The target is a DUF2442 domain-containing protein from Ignavibacteriota, possibly just one domain of it. The site lies near its C-terminus, where a helical stretch runs into a loop, and the binder is a 117-residue nanobody. Nothing here rests on a binding measurement: every structure and every effect is a prediction.

Target sequence: MNKIIKLVPFDDFQLYVEYSDGLNGKINFSKMLKRKEYKSLNNLEEFRKVRIDNKTKDIIWECGVTMCKNATRNMLILMNEVKSLKLPINL

Starting nanobody, numbered sequentially rather than by an antibody scheme: QVQLQESGGGLVQAGGSLRLSCKASGITFSLYPMTWYRQAPGKERELVALILKGGLKLTVDSVKGRFTISRDNVQNTVYLEMNNLKPEDTAVYYCNARRRGSTVEYWGQGTQVTVSS

Modelled complex:
Amino acid sequence: MNKIIKLVPFDDFQLYVEYSDGLNGKINFSKMLKRKEYKSLNNLEEFRKVRIDNKTKDIIWECGVTMCKNATRNMLILMNEVKSLKLPINL
Amino acid sequence: QVQLQESGGGLVQAGGSLRLSCKASGITFSLYPMTWYRQAPGKERELVALILKGGLKLTVDSVKGRFTISRDNVQNTVYLEMNNLKPEDTAVYYCNARRRGSTVEYWGQGTQVTVSS
């Protein structure tokens, strides 16, 4: 039962995401916003308009960009483990 | 006593493929994140790939799309599938086991990979 329960956008293009099992963290969108699929979010006004889609339970922005809840979860797990293991890699 | 034993290295032409193996003993393998590192002559050892106990994995940008890490918790073995090899991939490859929040880590003896142009 790994659903998103909280989203908080920040002015530095980070998105806090929290899951029902307590997994949480901030995702830095700065690199992602350079990709064609995400470039419409390179505007803080648009980036703030984020919600959990009622049907898919994915992350959705008002402009129509979506991000898979399971892909987001895997990204957070990897970020947290890289940090915990003190591995010399930046995500 | 913890042992990590790499195998599968060798000489291969550019564009070729190799599969490295690392067999672990003396640990509860299924609970360990496993990593591959490599070290070219005169260079610092660098991380290549990571696989978590649950199977989530990543590779560094320089090998993304070419290398794949995997694990077999029944055989206590971690693998590195290397495709489209380049001369710059020439290095000694090491597997590593490390616990969460610990400075204690275990290294294999390494296996040489040489990619000729």

In the starting model, the binder's Leu52 and Leu56 in CDR2 lay against the target helix, while Thr35, Leu47 and Leu50 gathered around the target's loop residue Leu87. In CDR3, Arg98, Arg100 and Gly101 supplied the polar contacts. Each mutant was made from the best design so far and compared with it.

Leu50Arg + Leu56Phe was predicted to be severely damaging. These leucines had touched the target's Leu87 and its Asn74, Ile77 and Leu78, respectively, and the mutant had no reliable binding pose. A charge against Leu87 or a bulky ring against the helix could each have been responsible.

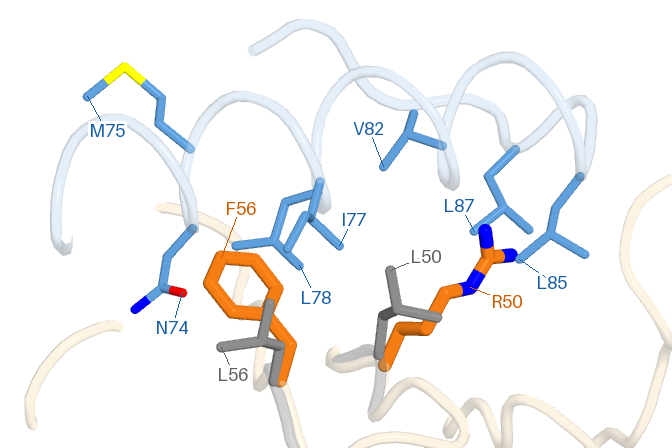
Leu50Arg + Leu56Phe laid onto the earlier pose near target Leu78 and Leu87, with old side chains gray, new ones orange and target residues blue. In every panel, a dashed line is a polar contact in that particular model; the text goes by what most predictions agree on, which may be fewer bonds.

Leu52Ile + Leu58Tyr scored level with the starting design, which was kept. Ile52 met the target's Leu78 and Glu81 just as leucine had. Elsewhere in CDR2, Leu58 had only grazed the target, whereas the larger tyrosine rested on its Ile89 and Leu91. That extra contact brought no evident gain in this pairing.

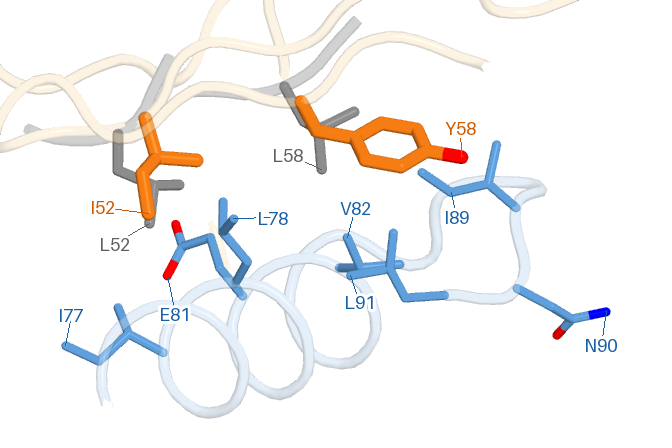
Leu52Ile + Leu58Tyr beside target Leu78, Glu81, Ile89 and Leu91.

Leu50Ser + Leu52Ala was expected to be a much weaker binder, and could not be placed on the target with confidence. Shortening both side chains probably removed too much hydrophobic surface from around the target's Leu87 and Leu78.

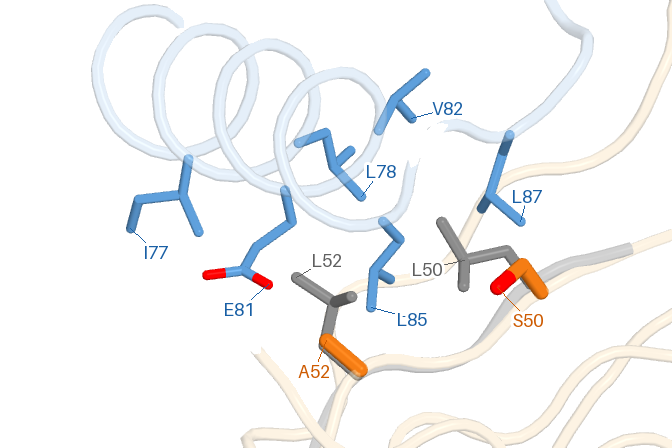
Leu50Ser + Leu52Ala laid onto the earlier pose near target Leu78, Glu81 and Leu87.

Leu52Trp + Gly101Asn scored far below the best design so far, with no dependable pose. Tryptophan may have been too large for the spot beside the target's Leu78 and Glu81. However, Gly101 had formed a backbone-to-backbone hydrogen bond with the target's Ser84, and adding a side chain might have disturbed that close approach.

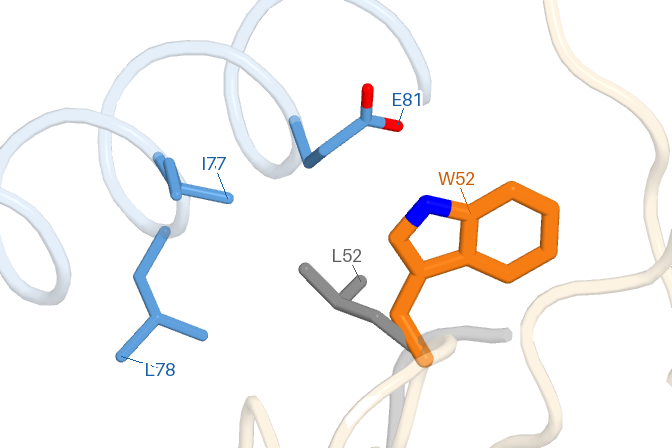
Leu52Trp laid onto the earlier pose near target Ile77, Leu78 and Glu81.

Leu50Pro + Arg98Ser was expected to hurt badly, and no convincing complex emerged. Arg98 had lain against the target's Leu85 and hydrogen-bonded to the backbone of Leu85 and Lys86, which serine is probably too short to reach. Proline may also have distorted the strand that held position 50 against the target's Leu87.

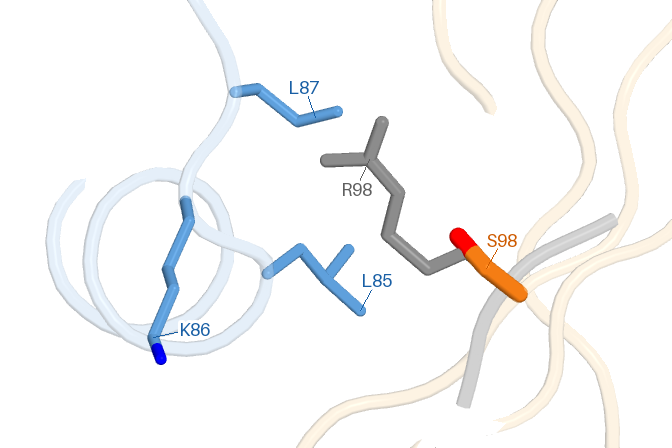
Arg98Ser laid onto the earlier pose near target Leu85, Lys86 and Leu87.

Leu56Ile + Arg98His was predicted to be tolerated, though it did not displace the starting design. Ile56 kept the leucine's helix contacts, and His98 still touched the target's Leu85 but lost the backbone hydrogen bonds. New contacts may have compensated: the binder's Tyr37 reached the target's Pro88, and its Asp61 formed a salt bridge with the target's Lys31.

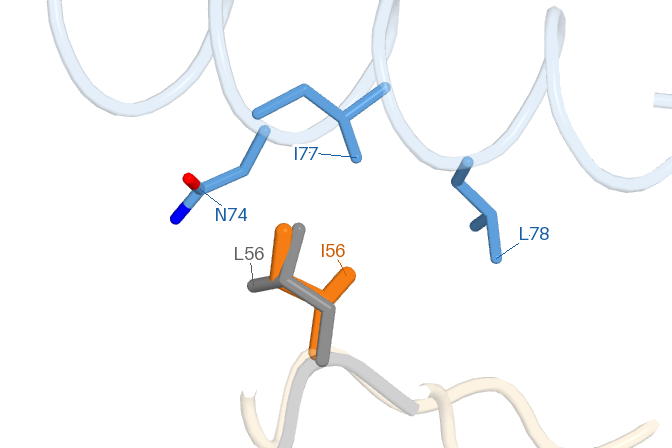
Leu56Ile beside target Asn74, Ile77 and Leu78.

Leu56Gln + Arg99Lys was expected to reduce affinity. Gln56 still met the target's Asn74, Ile77 and Leu78, position 99 only brushed its Leu85 before and after, and the binder's Leu52 even gained a contact with Ile77. The contacts alone did not explain the decline, though a polar amide plausibly suited this largely hydrophobic patch less well than leucine.

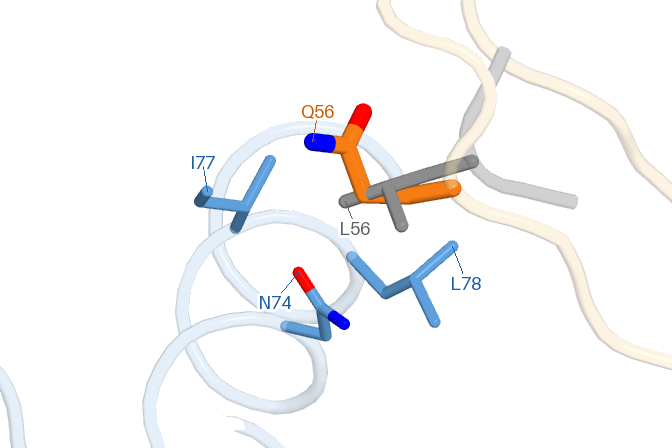
Leu56Gln beside target Asn74, Ile77 and Leu78.

With Leu52Lys + Arg100Tyr, a much weaker binder was expected. Arg100 had made a salt bridge with the target's Glu81 and a hydrogen bond with its Ser84. Tyrosine could not replace that charge, and lysine brought one next to the target's hydrophobic Leu78. With no trustworthy pose, neither change could be singled out.

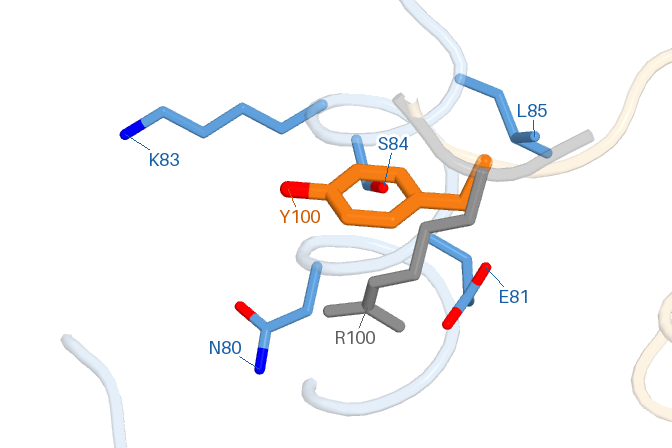
Arg100Tyr laid onto the earlier pose near target Glu81 and Ser84.

Leu56Lys + Gly101Trp was predicted to be highly damaging and left the binding mode uncertain. Lysine put a charge where leucine had covered the target's Ile77 and Leu78, and tryptophan added great bulk where glycine had bonded to the backbone of its Ser84. Either could have upset the fit.

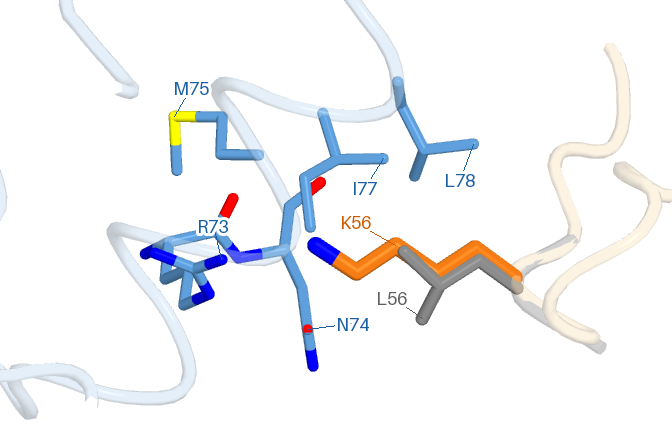
Leu56Lys laid onto the earlier pose near target Asn74, Ile77 and Leu78.

Arg98Phe + Gly101Leu scored far below the starting design and gave no credible complex. Phenylalanine could not make the arginine's hydrogen bonds, but histidine had lost those too without a net penalty. That cast some suspicion on replacing Gly101, although it was never changed alone.

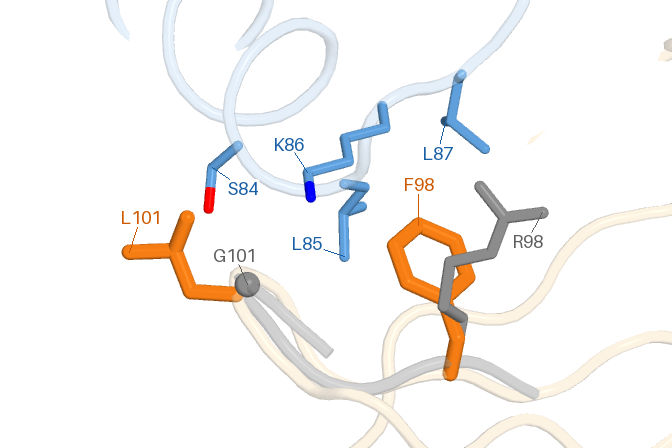
Arg98Phe + Gly101Leu laid onto the earlier pose near target Ser84, Leu85, Lys86 and Leu87.

Leu52Trp + Leu56Ile was expected to reduce affinity sharply, and its pose was unresolved. Ile56 had been tolerated earlier, whereas both mutants carrying Trp52 fared badly. The likelier cause was therefore the large indole crowding the target helix at Leu78 and Glu81.

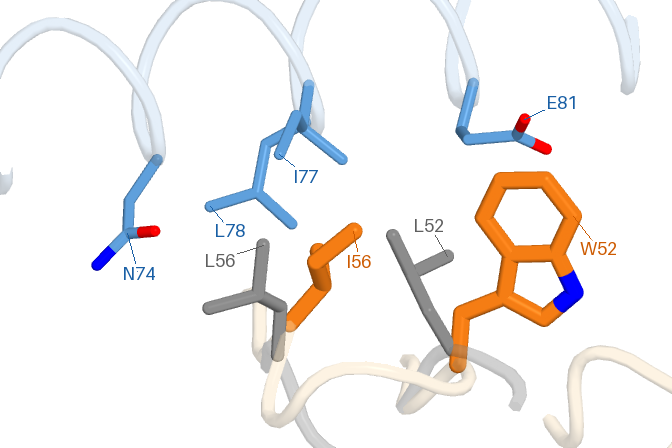
Leu52Trp + Leu56Ile laid onto the earlier pose near target Asn74, Ile77, Leu78 and Glu81.

Leu56Ile + Leu58Tyr was predicted to be advantageous and became the best design so far. Ile56 preserved the contacts with the target's Asn74, Ile77 and Leu78. Tyr58 now lay against its Leu78 as well as Ile89 and Leu91, spanning helix and loop where leucine had hardly reached. Each change had appeared before in a neutral mutant, so the benefit may have depended on the combination.

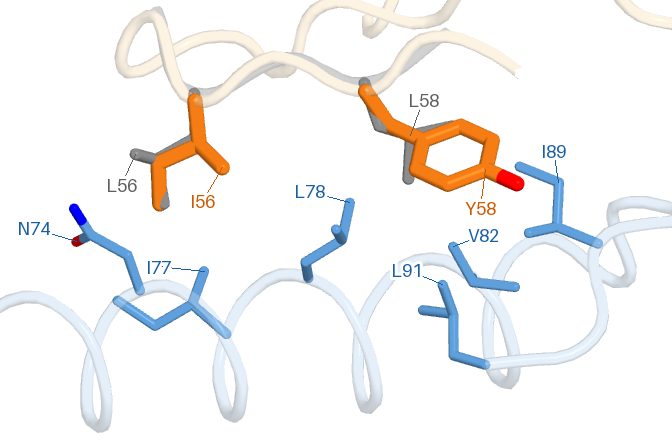
Leu56Ile + Leu58Tyr beside target Asn74, Ile77, Leu78, Ile89 and Leu91.

Leu52Glu + Tyr58Arg scored far below this new best, and no reliable pose was found. Both positions had covered hydrophobic target residues, Ile77 and Leu78 for one and Leu78, Ile89 and Leu91 for the other. Burying charges there was probably costly, and Glu52 may also have been repelled by the target's Glu81.

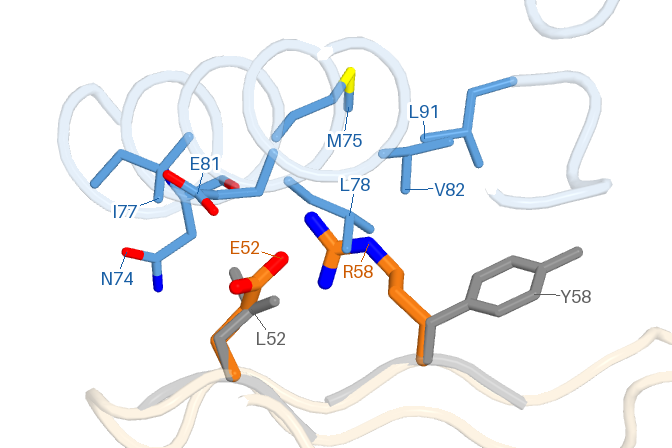
Leu52Glu + Tyr58Arg laid onto the earlier pose near target Ile77, Leu78, Glu81 and Leu91.

Tyr58Leu + Arg100Tyr was expected to hurt. Leu58 retained the tyrosine's partners, but Tyr100 merely rested on the target's Ser84 and gave up the salt bridge with Glu81. The binder's Leu47 also lost touch with the target's Ile89. The missing charge pair was a plausible cause, though the smaller side chain at 58 may have contributed.

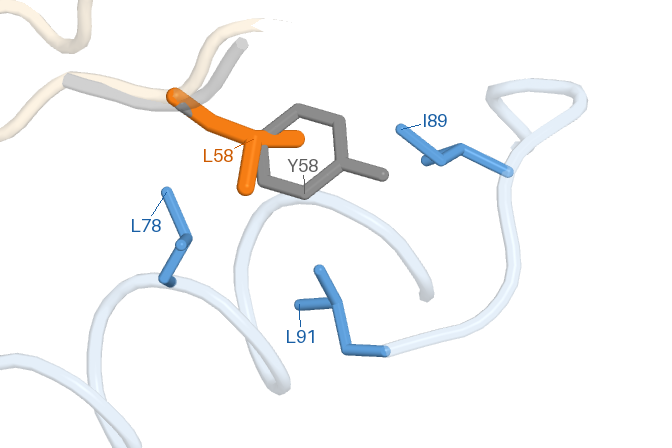
Tyr58Leu beside target Leu78, Ile89 and Leu91.

Leu31Ile + Arg98Lys was expected to enhance affinity, and both changes were carried forward. Position 31, in the binder's CDR1, had no steady target contact with either side chain. Lys98 kept the hydrogen bond to the backbone of the target's Leu85, but lost the one to Lys86 and the arginine's packing against Leu85 and Leu87. The contacts offered no explanation for the gain.

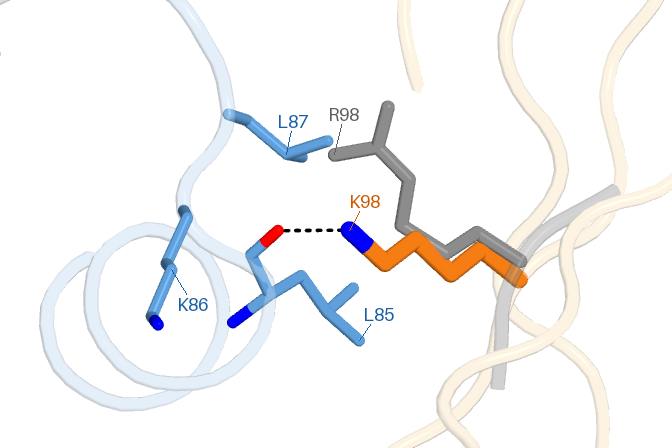
Arg98Lys beside target Leu85, Lys86 and Leu87.

Leu50Glu + Leu52Asp was predicted to be very damaging, with no well-defined complex. By then both leucines touched the target's Leu78, and Leu52 also met its Ile77 and Glu81. Carboxylates presumably made poor partners for that hydrophobic face and its neighboring negative charge.

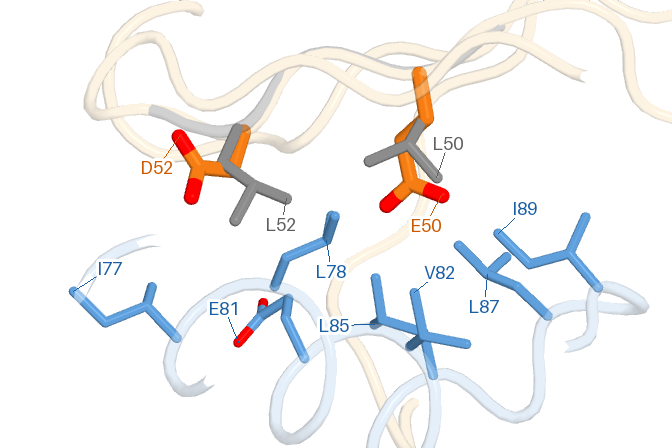
Leu50Glu + Leu52Asp laid onto the earlier pose near target Ile77, Leu78, Glu81 and Leu87.

Pro33Ala + Leu52Ile scored above the best design so far and replaced it. Ile52 kept the leucine's helix contacts. In CDR1, Pro33 had pressed on the target's Glu81 and Leu85, whereas alanine only skimmed Leu85. Meanwhile the binder's Leu50 gained the target's Ile89 and Lys98 settled against Leu85 and Leu87, although Leu47 lost Leu87 and Arg100 lost a hydrogen bond to Ser84. The smaller residue may have let the interface reseat, but neither change was tested alone.

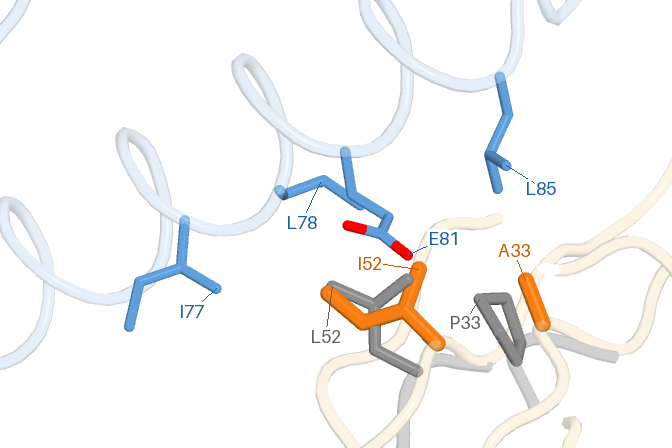
Pro33Ala + Leu52Ile beside target Ile77, Leu78, Glu81 and Leu85.

That mutant was the best overall, carrying Leu31Ile + Pro33Ala + Leu52Ile + Leu56Ile + Leu58Tyr + Arg98Lys. It scored far above the starting design, although its modelled interface was only moderately confident.

Final sequence: QVQLQESGGGLVQAGGSLRLSCKASGITFSIYAMTWYRQAPGKERELVALIIKGGIKYTVDSVKGRFTISRDNVQNTVYLEMNNLKPEDTAVYYCNAKRRGSTVEYWGQGTQVTVSS

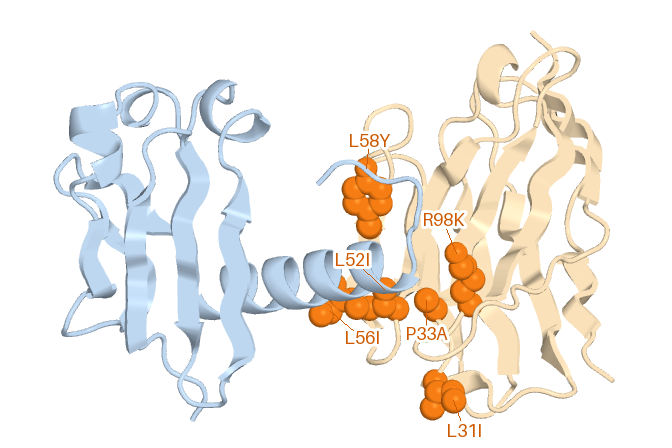
The final complex, with the target pale blue, the binder pale orange and side chains that differ from the start as orange spheres.

For this target, the predictions favor a hydrophobic binder surface with positive charges at its edge. Medium-sized aliphatic side chains at binder positions 52 and 56, isoleucine in the best design, cover the target's Ile77 and Leu78, and tyrosine at 58 links Leu78 to Ile89 and Leu91. The binder's Tyr37, Leu47 and Leu50 take up the target loop from Leu87 to Ile89, with room for alanine at 33. In CDR3, the predictions favor lysine at 98 to reach the backbone of the target's Leu85, arginine at 100 to pair with its Glu81, and keeping glycine at 101. They argue against charges at 50, 52, 56 or 58, glutamine at 56, tryptophan at 52, and shrinking 50 and 52 together. Since all changes came in pairs, these preferences for single positions remain inferences.